The starting design is a 76-residue minibinder that lays two helices against bacterial thiamine-monophosphate kinase.

Target sequence: MREREVLRFLAQRVPNAGDDCAVIPLGRTHLVLTTDMLWRQADLPEGVTAYTIGWRAVAVSFSDVAAMGAKPLGVVLALGAPGFERDFLDQLLQGVLDCCQSVGAPYLGGDLSQHEELTLVSSALGEAKDPVRRSGAKPGELVCVTGQLGRTAAALRLFEQKEYEQANRLFRFVPRAAEGLALAPYATSMIDISDGLARSLYQLGESSRAGFRVRYRDLPVLSETEELAQSERELREMALFTGEDFELLFTLSPSLLREAENAAPFTVIGEVIKEGVWLEDGEKTVHLEDRGYEH

Starting binder sequence: SSDFFGDLDDEEIDKIMEQVMEALLVRMMKILMKYGNKNNDPKKKEKFAKIFAKILKIVLKFVKKFLEDHHHHHHH

Computed backbone of the complex, before any changes:
Amino acid sequence: MREREVLRFLAQRVPNAGDDCAVIPLGRTHLVLTTDMLWRQADLPEGVTAYTIGWRAVAVSFSDVAAMGAKPLGVVLALGAPGFERDFLDQLLQGVLDCCQSVGAPYLGGDLSQHEELTLVSSALGEAKDPVRRSGAKPGELVCVTGQLGRTAAALRLFEQKEYEQANRLFRFVPRAAEGLALAPYATSMIDISDGLARSLYQLGESSRAGFRVRYRDLPVLSETEELAQSERELREMALFTGEDFELLFTLSPSLLREAENAAPFTVIGEVIKEGVWLEDGEKTVHLEDRGYEH
Amino acid sequence: SSDFFGDLDDEEIDKIMEQVMEALLVRMMKILMKYGNKNNDPKKKEKFAKIFAKILKIVLKFVKKFLEDHHHHHHH
């Protein structure tokens, strides 16, 4: 059984397994919580700095909180490594603290573990009165995305070119906690883009029982991504499929567009339809492949 | 300032902590499946078990303290 098939099975049998965070009711509000991991062999390219590792390790969990439209309450971190040099730990912790500051939430503590390979597990907590779910998109609504696409794809290309300073700057994405919270009153469904825009559209559509029509020319692609791509085909790959953008993909009633635009910046990239996922490029419309980042 | 959930007795806290535990275990299973898709290596489960136990303990300790402090304050 593949990952998505097992996750779909769990979502049907275990409450709160189908969204970016688990949702636990607490009276008139909800606690949301998530856990994520960075593992040296799968997630950390050569040339990544300790500062960037610390930042990204907590940013990925804050992104899940943001996708629920929740206020972040804090983050904890467990760090596994074969050894612990002071300078490495100092820089890693500074990255953690700076990311926490960027979302306005505290680092709540952590622990160390002896481990054969560098491994970081973070858990973020948040609060929401009405958490935004992956379900709720309806035909006729707008499809929207925060920020720009292709950021991690560009960073990975720069790591390969050994352009480490620029690669690290791009790899330190800012989690969209402020935007997620501001958009929560308007979004009808939301997800963070972890496995690529294409895969995220399918995940959102599966939960909402809906489809999408997306305009390729409206995609907000990062300028560095456009400059680094060596062909149009490569640019499409970086923007649609490489993933780990950690921008928010959400849906919105057209009647609330002006109010949502006043709350946070985003780009309208398409519309919700009954079924199917389609990519428009000028007069051509093609089926968008359900493909994304895999380890 | 606000009373999100009022005063909680020990039984109510225990029930919430069970929900937190279940949620964390499900998330950890999702992580293991993400990396296990490349091969079905039981050593990956053992490899990550210690660090998962560490993060589980930290989260449960913090959430329990947060719930036990069940006071009307938020700190603002």

Nothing here rests on measurement; all structures and outcomes are predicted.

On the binder's first helix, Arg27 forms a salt bridge with target Asp64, while Ile31 and Tyr35 lie against target Met37. On the second, Phe48 and Phe52 also meet Met37, and Ile51, Ile55 and Ile58 cover the target strands carrying Val76, Ala78 and Val121. This design is the first running best.

## Step 1: Q19F+K38Q

Here's what Q19F+K38Q does to this binder: it keeps predicted affinity about the same. On the first helix, Phe19 rests against target Ile24 as glutamine did, and Gln38, like lysine, hydrogen-bonds to target His295. Neither mutation is kept.

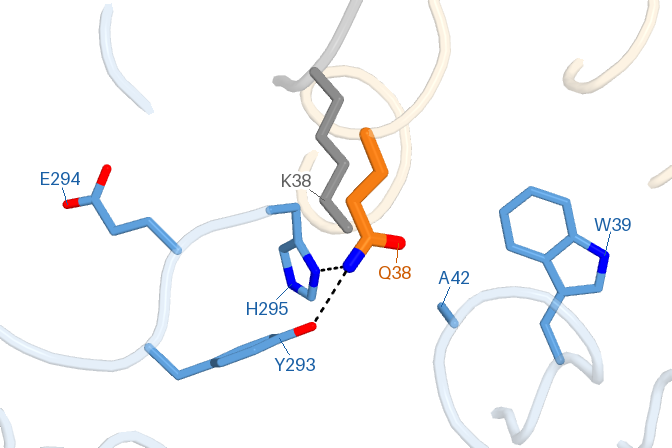
K38Q is shown near target Trp39, Glu294 and His295, with the old side chain gray, the new one orange and target residues blue. These views use one predicted model apiece and draw its polar contacts as dashes; the text goes by what most predictions agree on, which may be fewer bonds.

## Step 2: F4H+K38Q

Once F4H+K38Q is introduced, the modelled interaction persists essentially unaltered. Binder loop position 4 only grazes target Leu26 and Arg28 with either ring. Gln38 this time has no lasting target contact, suggesting that the bond to His295 is dispensable. The running best stays.

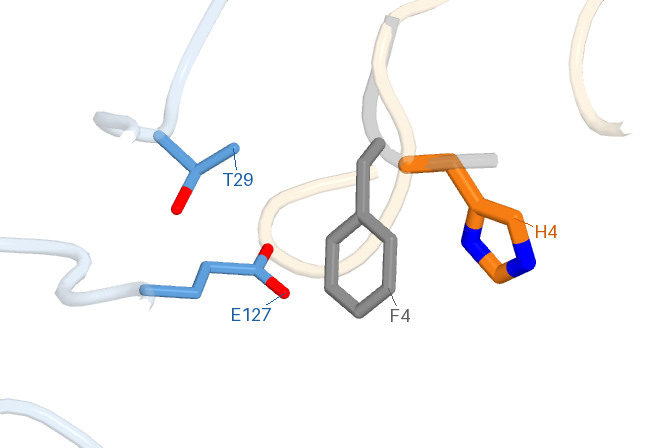
F4H is shown with target Thr29 and Glu127.

## Step 3: K34R+K38R

If we introduce K34R+K38R, what we see is roughly steady predicted binding. Both first-helix lysines had hydrogen-bonded to target His295. Arg34 instead pairs with target Asp195, and Arg38 finds no stable partner. The changes may offset each other or simply matter little, and neither is kept.

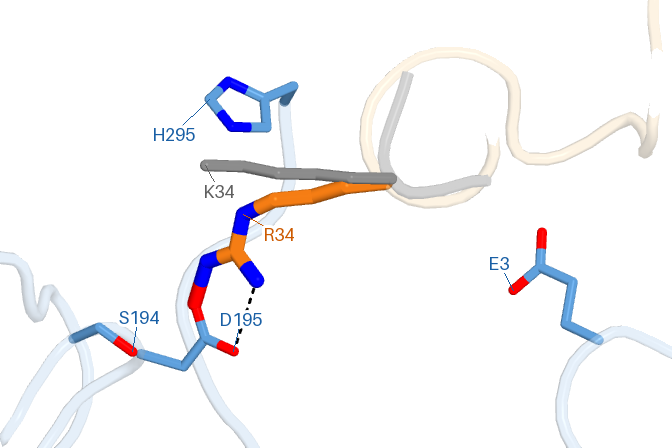
K34R is shown with target Glu3, Asp195 and His295.

## Step 4: R27L+K34E

Per the model, binding after R27L+K34E moves neither clearly up nor down. Binder Arg27 gives up polar bonds to target Asp20, Thr34 and Asp64, while leucine settles against target Leu33, Thr34 and Thr35. Binder position 34 lets go of His295. Nonpolar packing may compensate for the lost bonds. The running best is unchanged.

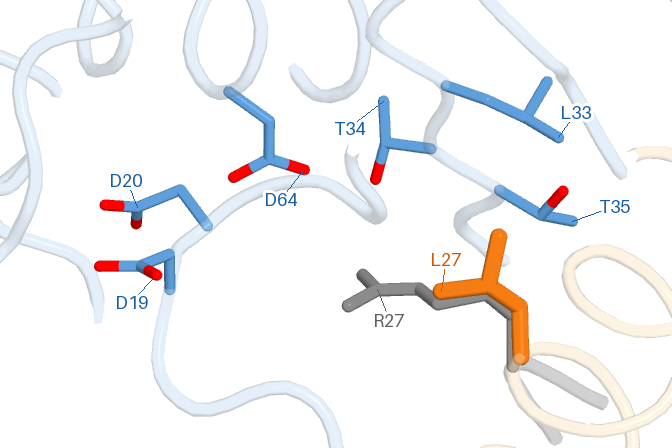
R27L is shown with target Asp20, Leu33, Thr34, Thr35 and Asp64.

## Step 5: R27F+I51D

Here is the call for R27F+I51D: predicted binding is down. Binder Phe27 covers the patch that leucine did, plus target Cys21 and Ala22. On the second helix, Asp51 loses isoleucine's contacts with target Ala78, Leu79, Thr119 and Val121. A short, charged side chain suits this largely nonpolar surface poorly and is the likelier cause, although the bulky ring may contribute. Both mutations are dropped.

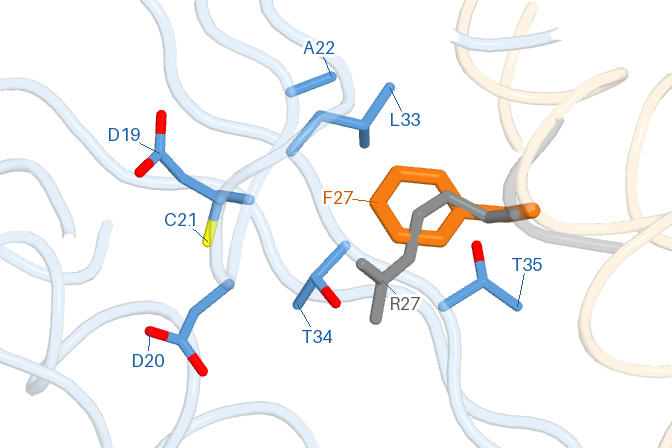
R27F is shown with target Cys21, Ala22, Leu33, Thr34 and Thr35.

## Step 6: E22Q+F52Y

Here's what E22Q+F52Y does: it lowers predicted affinity. Binder position 22 only brushes target Val14, before and after. Tyr52 keeps phenylalanine's contact with target Val121 but loses Met37, and binder neighbors Phe48 and Ile51 also shed contacts. The added hydroxyl plausibly disturbs this nonpolar cluster, though it is not tested alone. The pair is discarded.

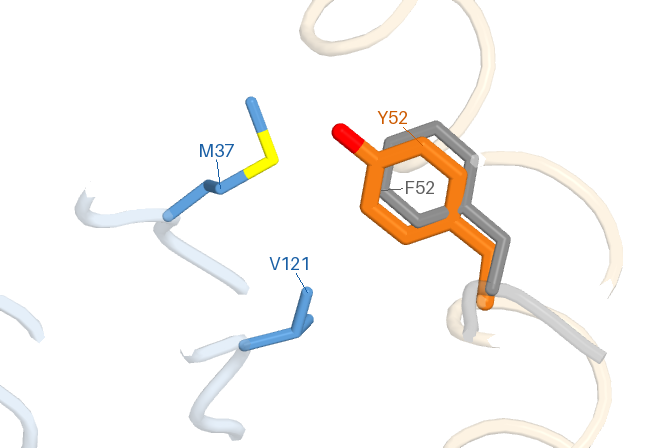
F52Y is shown with target Met37 and Val121.

## Step 7: K38E+K54F

Once K38E+K54F is introduced, the predicted interaction weakens. Binder Glu38 trades a hydrogen bond to target His295 for a salt bridge with target Arg40. On the second helix, Phe54 touches target Val76, Gly110 and Asp111 but cannot reproduce lysine's salt bridge with Asp111. Covering that acid without pairing it may be costly, but either mutation could be responsible. Neither is kept.

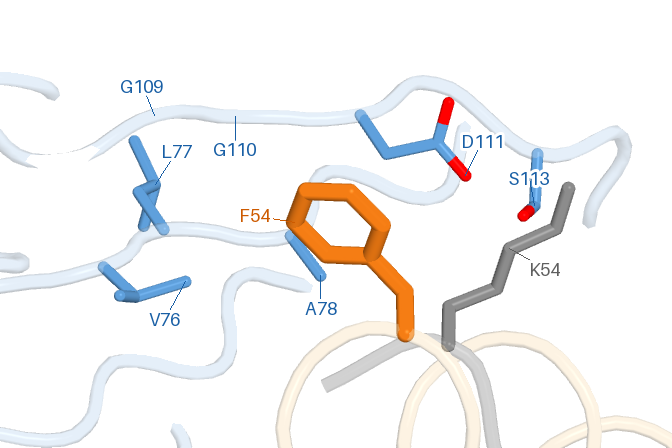
K54F is shown with target Val76, Gly110, Asp111 and Ser113.

## Step 8: K34R+F48T

If we introduce K34R+F48T, what we see is tighter predicted binding. Binder Arg34 leaves target His295 and only skims Glu3. Where Phe48 lay against target Met37, Trp39 and Thr119, Thr48 hydrogen-bonds to target His115. A small polar residue may suit the edge of that loop better than a large ring. K34R brought no gain in step 3, which points toward F48T without isolating it. Both mutations enter the new running best.

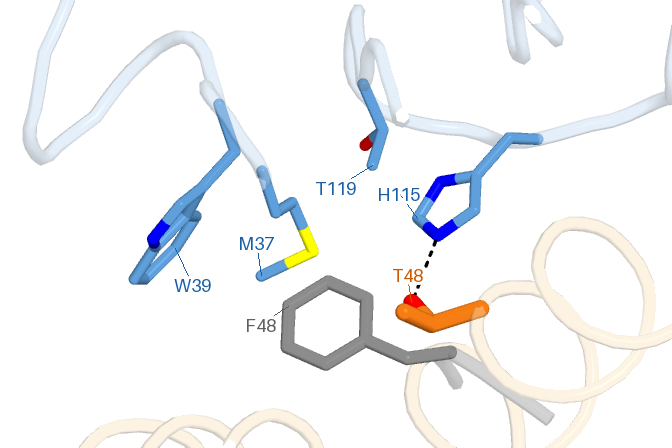
F48T is shown with target Met37, Trp39, His115 and Thr119.

## Step 9: K30W+K47N

Per the model, binding after K30W+K47N stays about level with the new running best. On the first helix, Trp30 extends lysine's contact with target Leu7 to Glu3, Val6 and Leu10. On the second, Asn47 replaces a salt bridge to target Glu116 with a hydrogen bond. The broader contact yields no net benefit, and the pair is left behind.

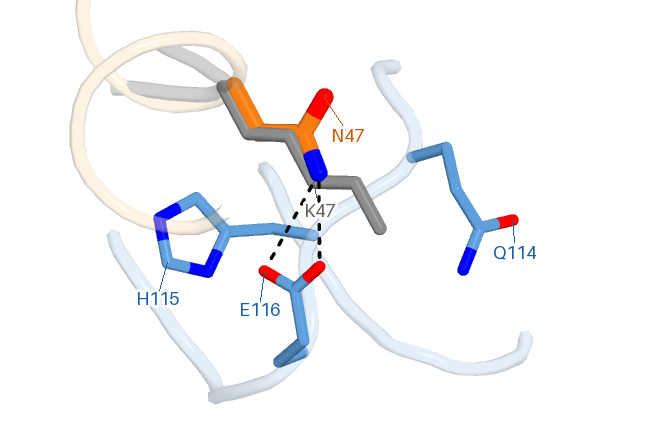
K47N is shown with target Gln114, His115 and Glu116.

## Step 10: M29T+K43Q

Here is the call for M29T+K43Q: predicted binding is essentially flat. Shortening binder Met29 removes its contact with target Leu10, which appears to matter little. Binder position 43 has no consistent target partner with either residue. The running best stands.

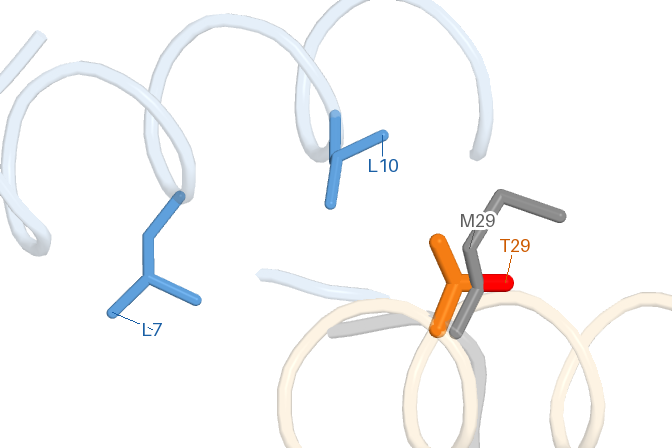
M29T is shown with target Leu7 and Leu10.

## Step 11: Q19E+V63H

Here's what Q19E+V63H does to this binder: it lowers predicted affinity sharply. Binder Glu19 still meets target Ile24. Late in the second helix, Val63 had touched target Leu31; histidine instead contacts target Val76, Ser123 and Leu125, hydrogen-bonding to Ser123, and the whole binder shifts. The larger, polar ring may not fit the original placement, although the new charge at 19 cannot be excluded. Both mutations are rejected.

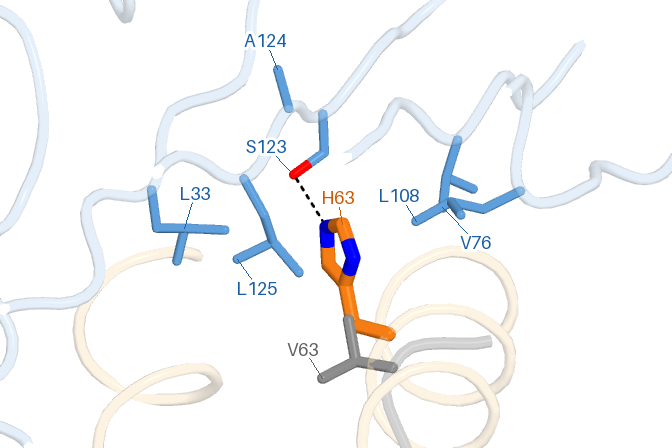
V63H is shown with target Val76, Ser123 and Leu125, the old binder overlaid on the new pose.

## Step 12: R27M+K43Q

Once R27M+K43Q is introduced, the computed interaction remains much as it was. In the running best, Arg27 hydrogen-bonds to target Thr34 and Thr35 and pairs with Asp36 and Asp64. Methionine simply leans on target Leu33 and Thr34, while binder Gln43 hardly reaches target Glu116. As in step 4, arginine seems replaceable, perhaps because its bonds only repay the cost of shedding water. Neither mutation is kept.

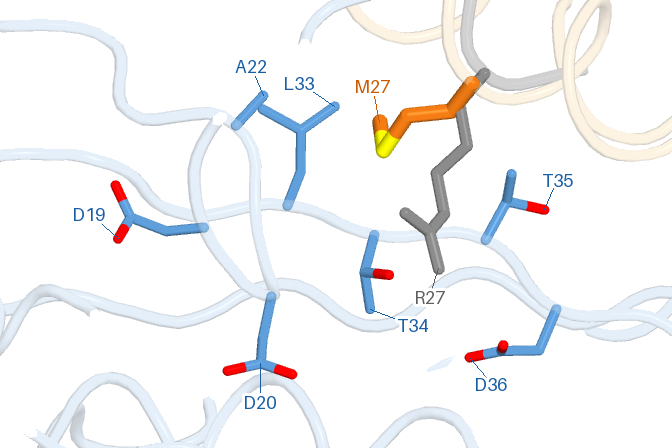
R27M is shown with target Leu33, Thr34, Thr35 and Asp36.

## Step 13: M29E+R34K

If we introduce M29E+R34K, we see nearly steady predicted binding. Binder Glu29 retains methionine's contact with target Leu10 and adds Arg13, while Lys34 loses arginine's faint touch on target Glu3. Restoring lysine at no evident cost again suggests that F48T mattered more in step 8, unless M29E masks a loss. The running best keeps Met29 and Arg34.

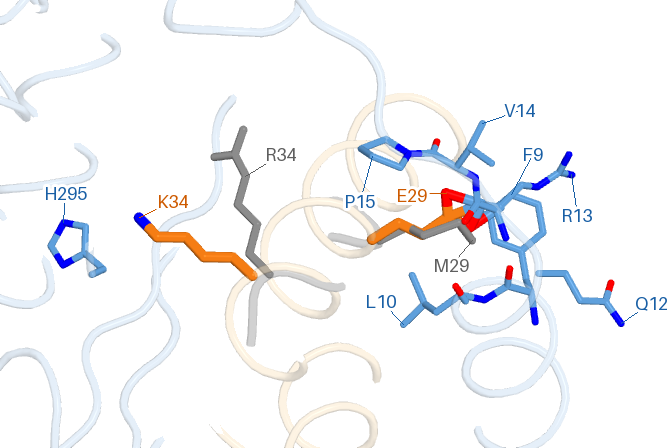
M29E+R34K is shown with target Leu10, Arg13 and His295.

## Step 14: M33E+F62V

Per the model, binding after M33E+F62V moves little either way. Binder Met33 had rested on target Glu3, Val6 and Leu7; glutamate pairs with target Arg4 but sits near Glu3, so attraction and repulsion may cancel. On the second helix, the smaller Val62 keeps target Leu108 and loses Leu125. The pair is not carried forward.

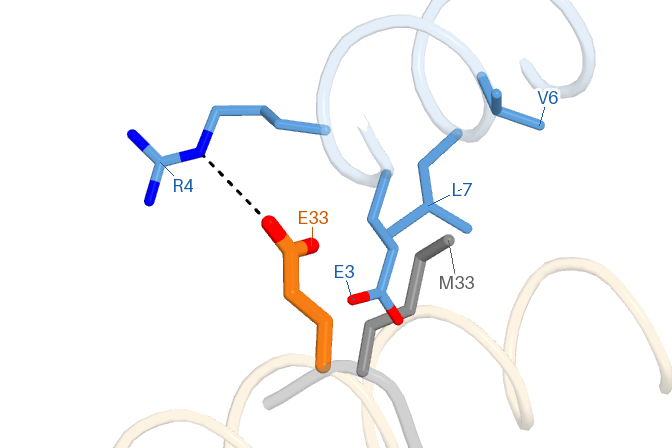
M33E is shown with target Glu3, Arg4, Val6 and Leu7.

## Step 15: K47Q+I55H

Here is the call for K47Q+I55H: predicted binding is up. Binder Gln47 stays against target His115 and exchanges the Glu116 salt bridge for a bond to that residue's backbone. Binder His55 retains isoleucine's contacts with target Val76, Leu77, Ala78 and Val121, reaches Ser122 and hydrogen-bonds to Ser123. Binder Val59 also comes against these strands.

Histidine may help by satisfying a hydroxyl while preserving the packing, whereas the Ser123 bond in step 11 came with a displaced binder. Neither mutation is isolated, however, and both are kept.

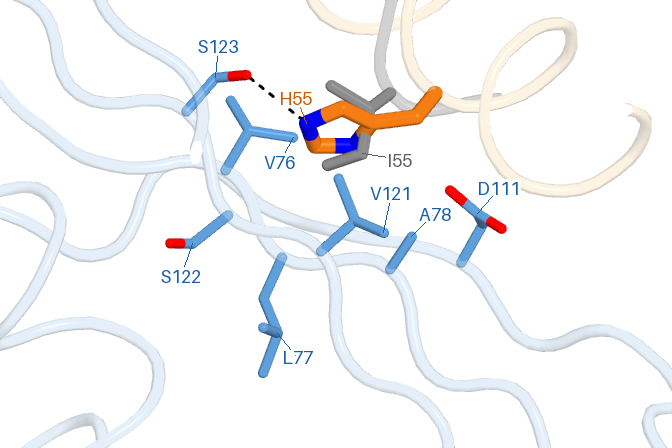
I55H is shown with target Val76, Ala78, Val121 and Ser123.

## The resulting design

The best design overall carries K34R+K47Q+F48T+I55H. It is predicted to bind better than the start, and its interface is modelled with confidence.

Final binder sequence: SSDFFGDLDDEEIDKIMEQVMEALLVRMMKILMRYGNKNNDPKKKEQTAKIFAKHLKIVLKFVKKFLEDHHHHHHH

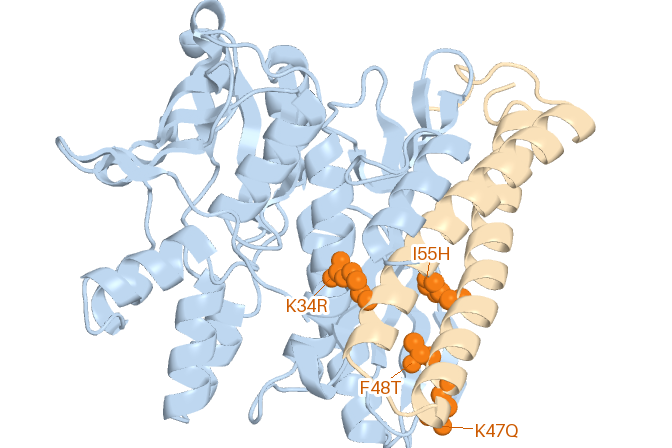
The final complex is shown with the target pale blue, the binder pale orange and the side chains changed by K34R+K47Q+F48T+I55H as orange spheres.

The predictions favor a largely nonpolar face over the target's strands. Binder Ile31 and Tyr35, never varied here, cover target Met37, while binder Ile51 and Phe52 meet target Val121. Alongside this packing they favor well-placed, neutral hydrogen-bonding groups: a small Thr48 for target His115, Gln47 for the backbone of target Glu116, and His55 for target Ser123. Each arrived with a second mutation, so its individual worth is inferred.

Binder position 27 accepts arginine, leucine or methionine, and the substitutions at 4, 29, 30, 33, 43 and 62 leave predicted binding little changed. Position 34 also seems permissive. The changes to avoid, judging from paired mutations, are an acid at 51, an added hydroxyl at 52, an aromatic ring in place of the Lys54 that faces target Asp111, and especially a bulky polar residue in place of the compact Val63.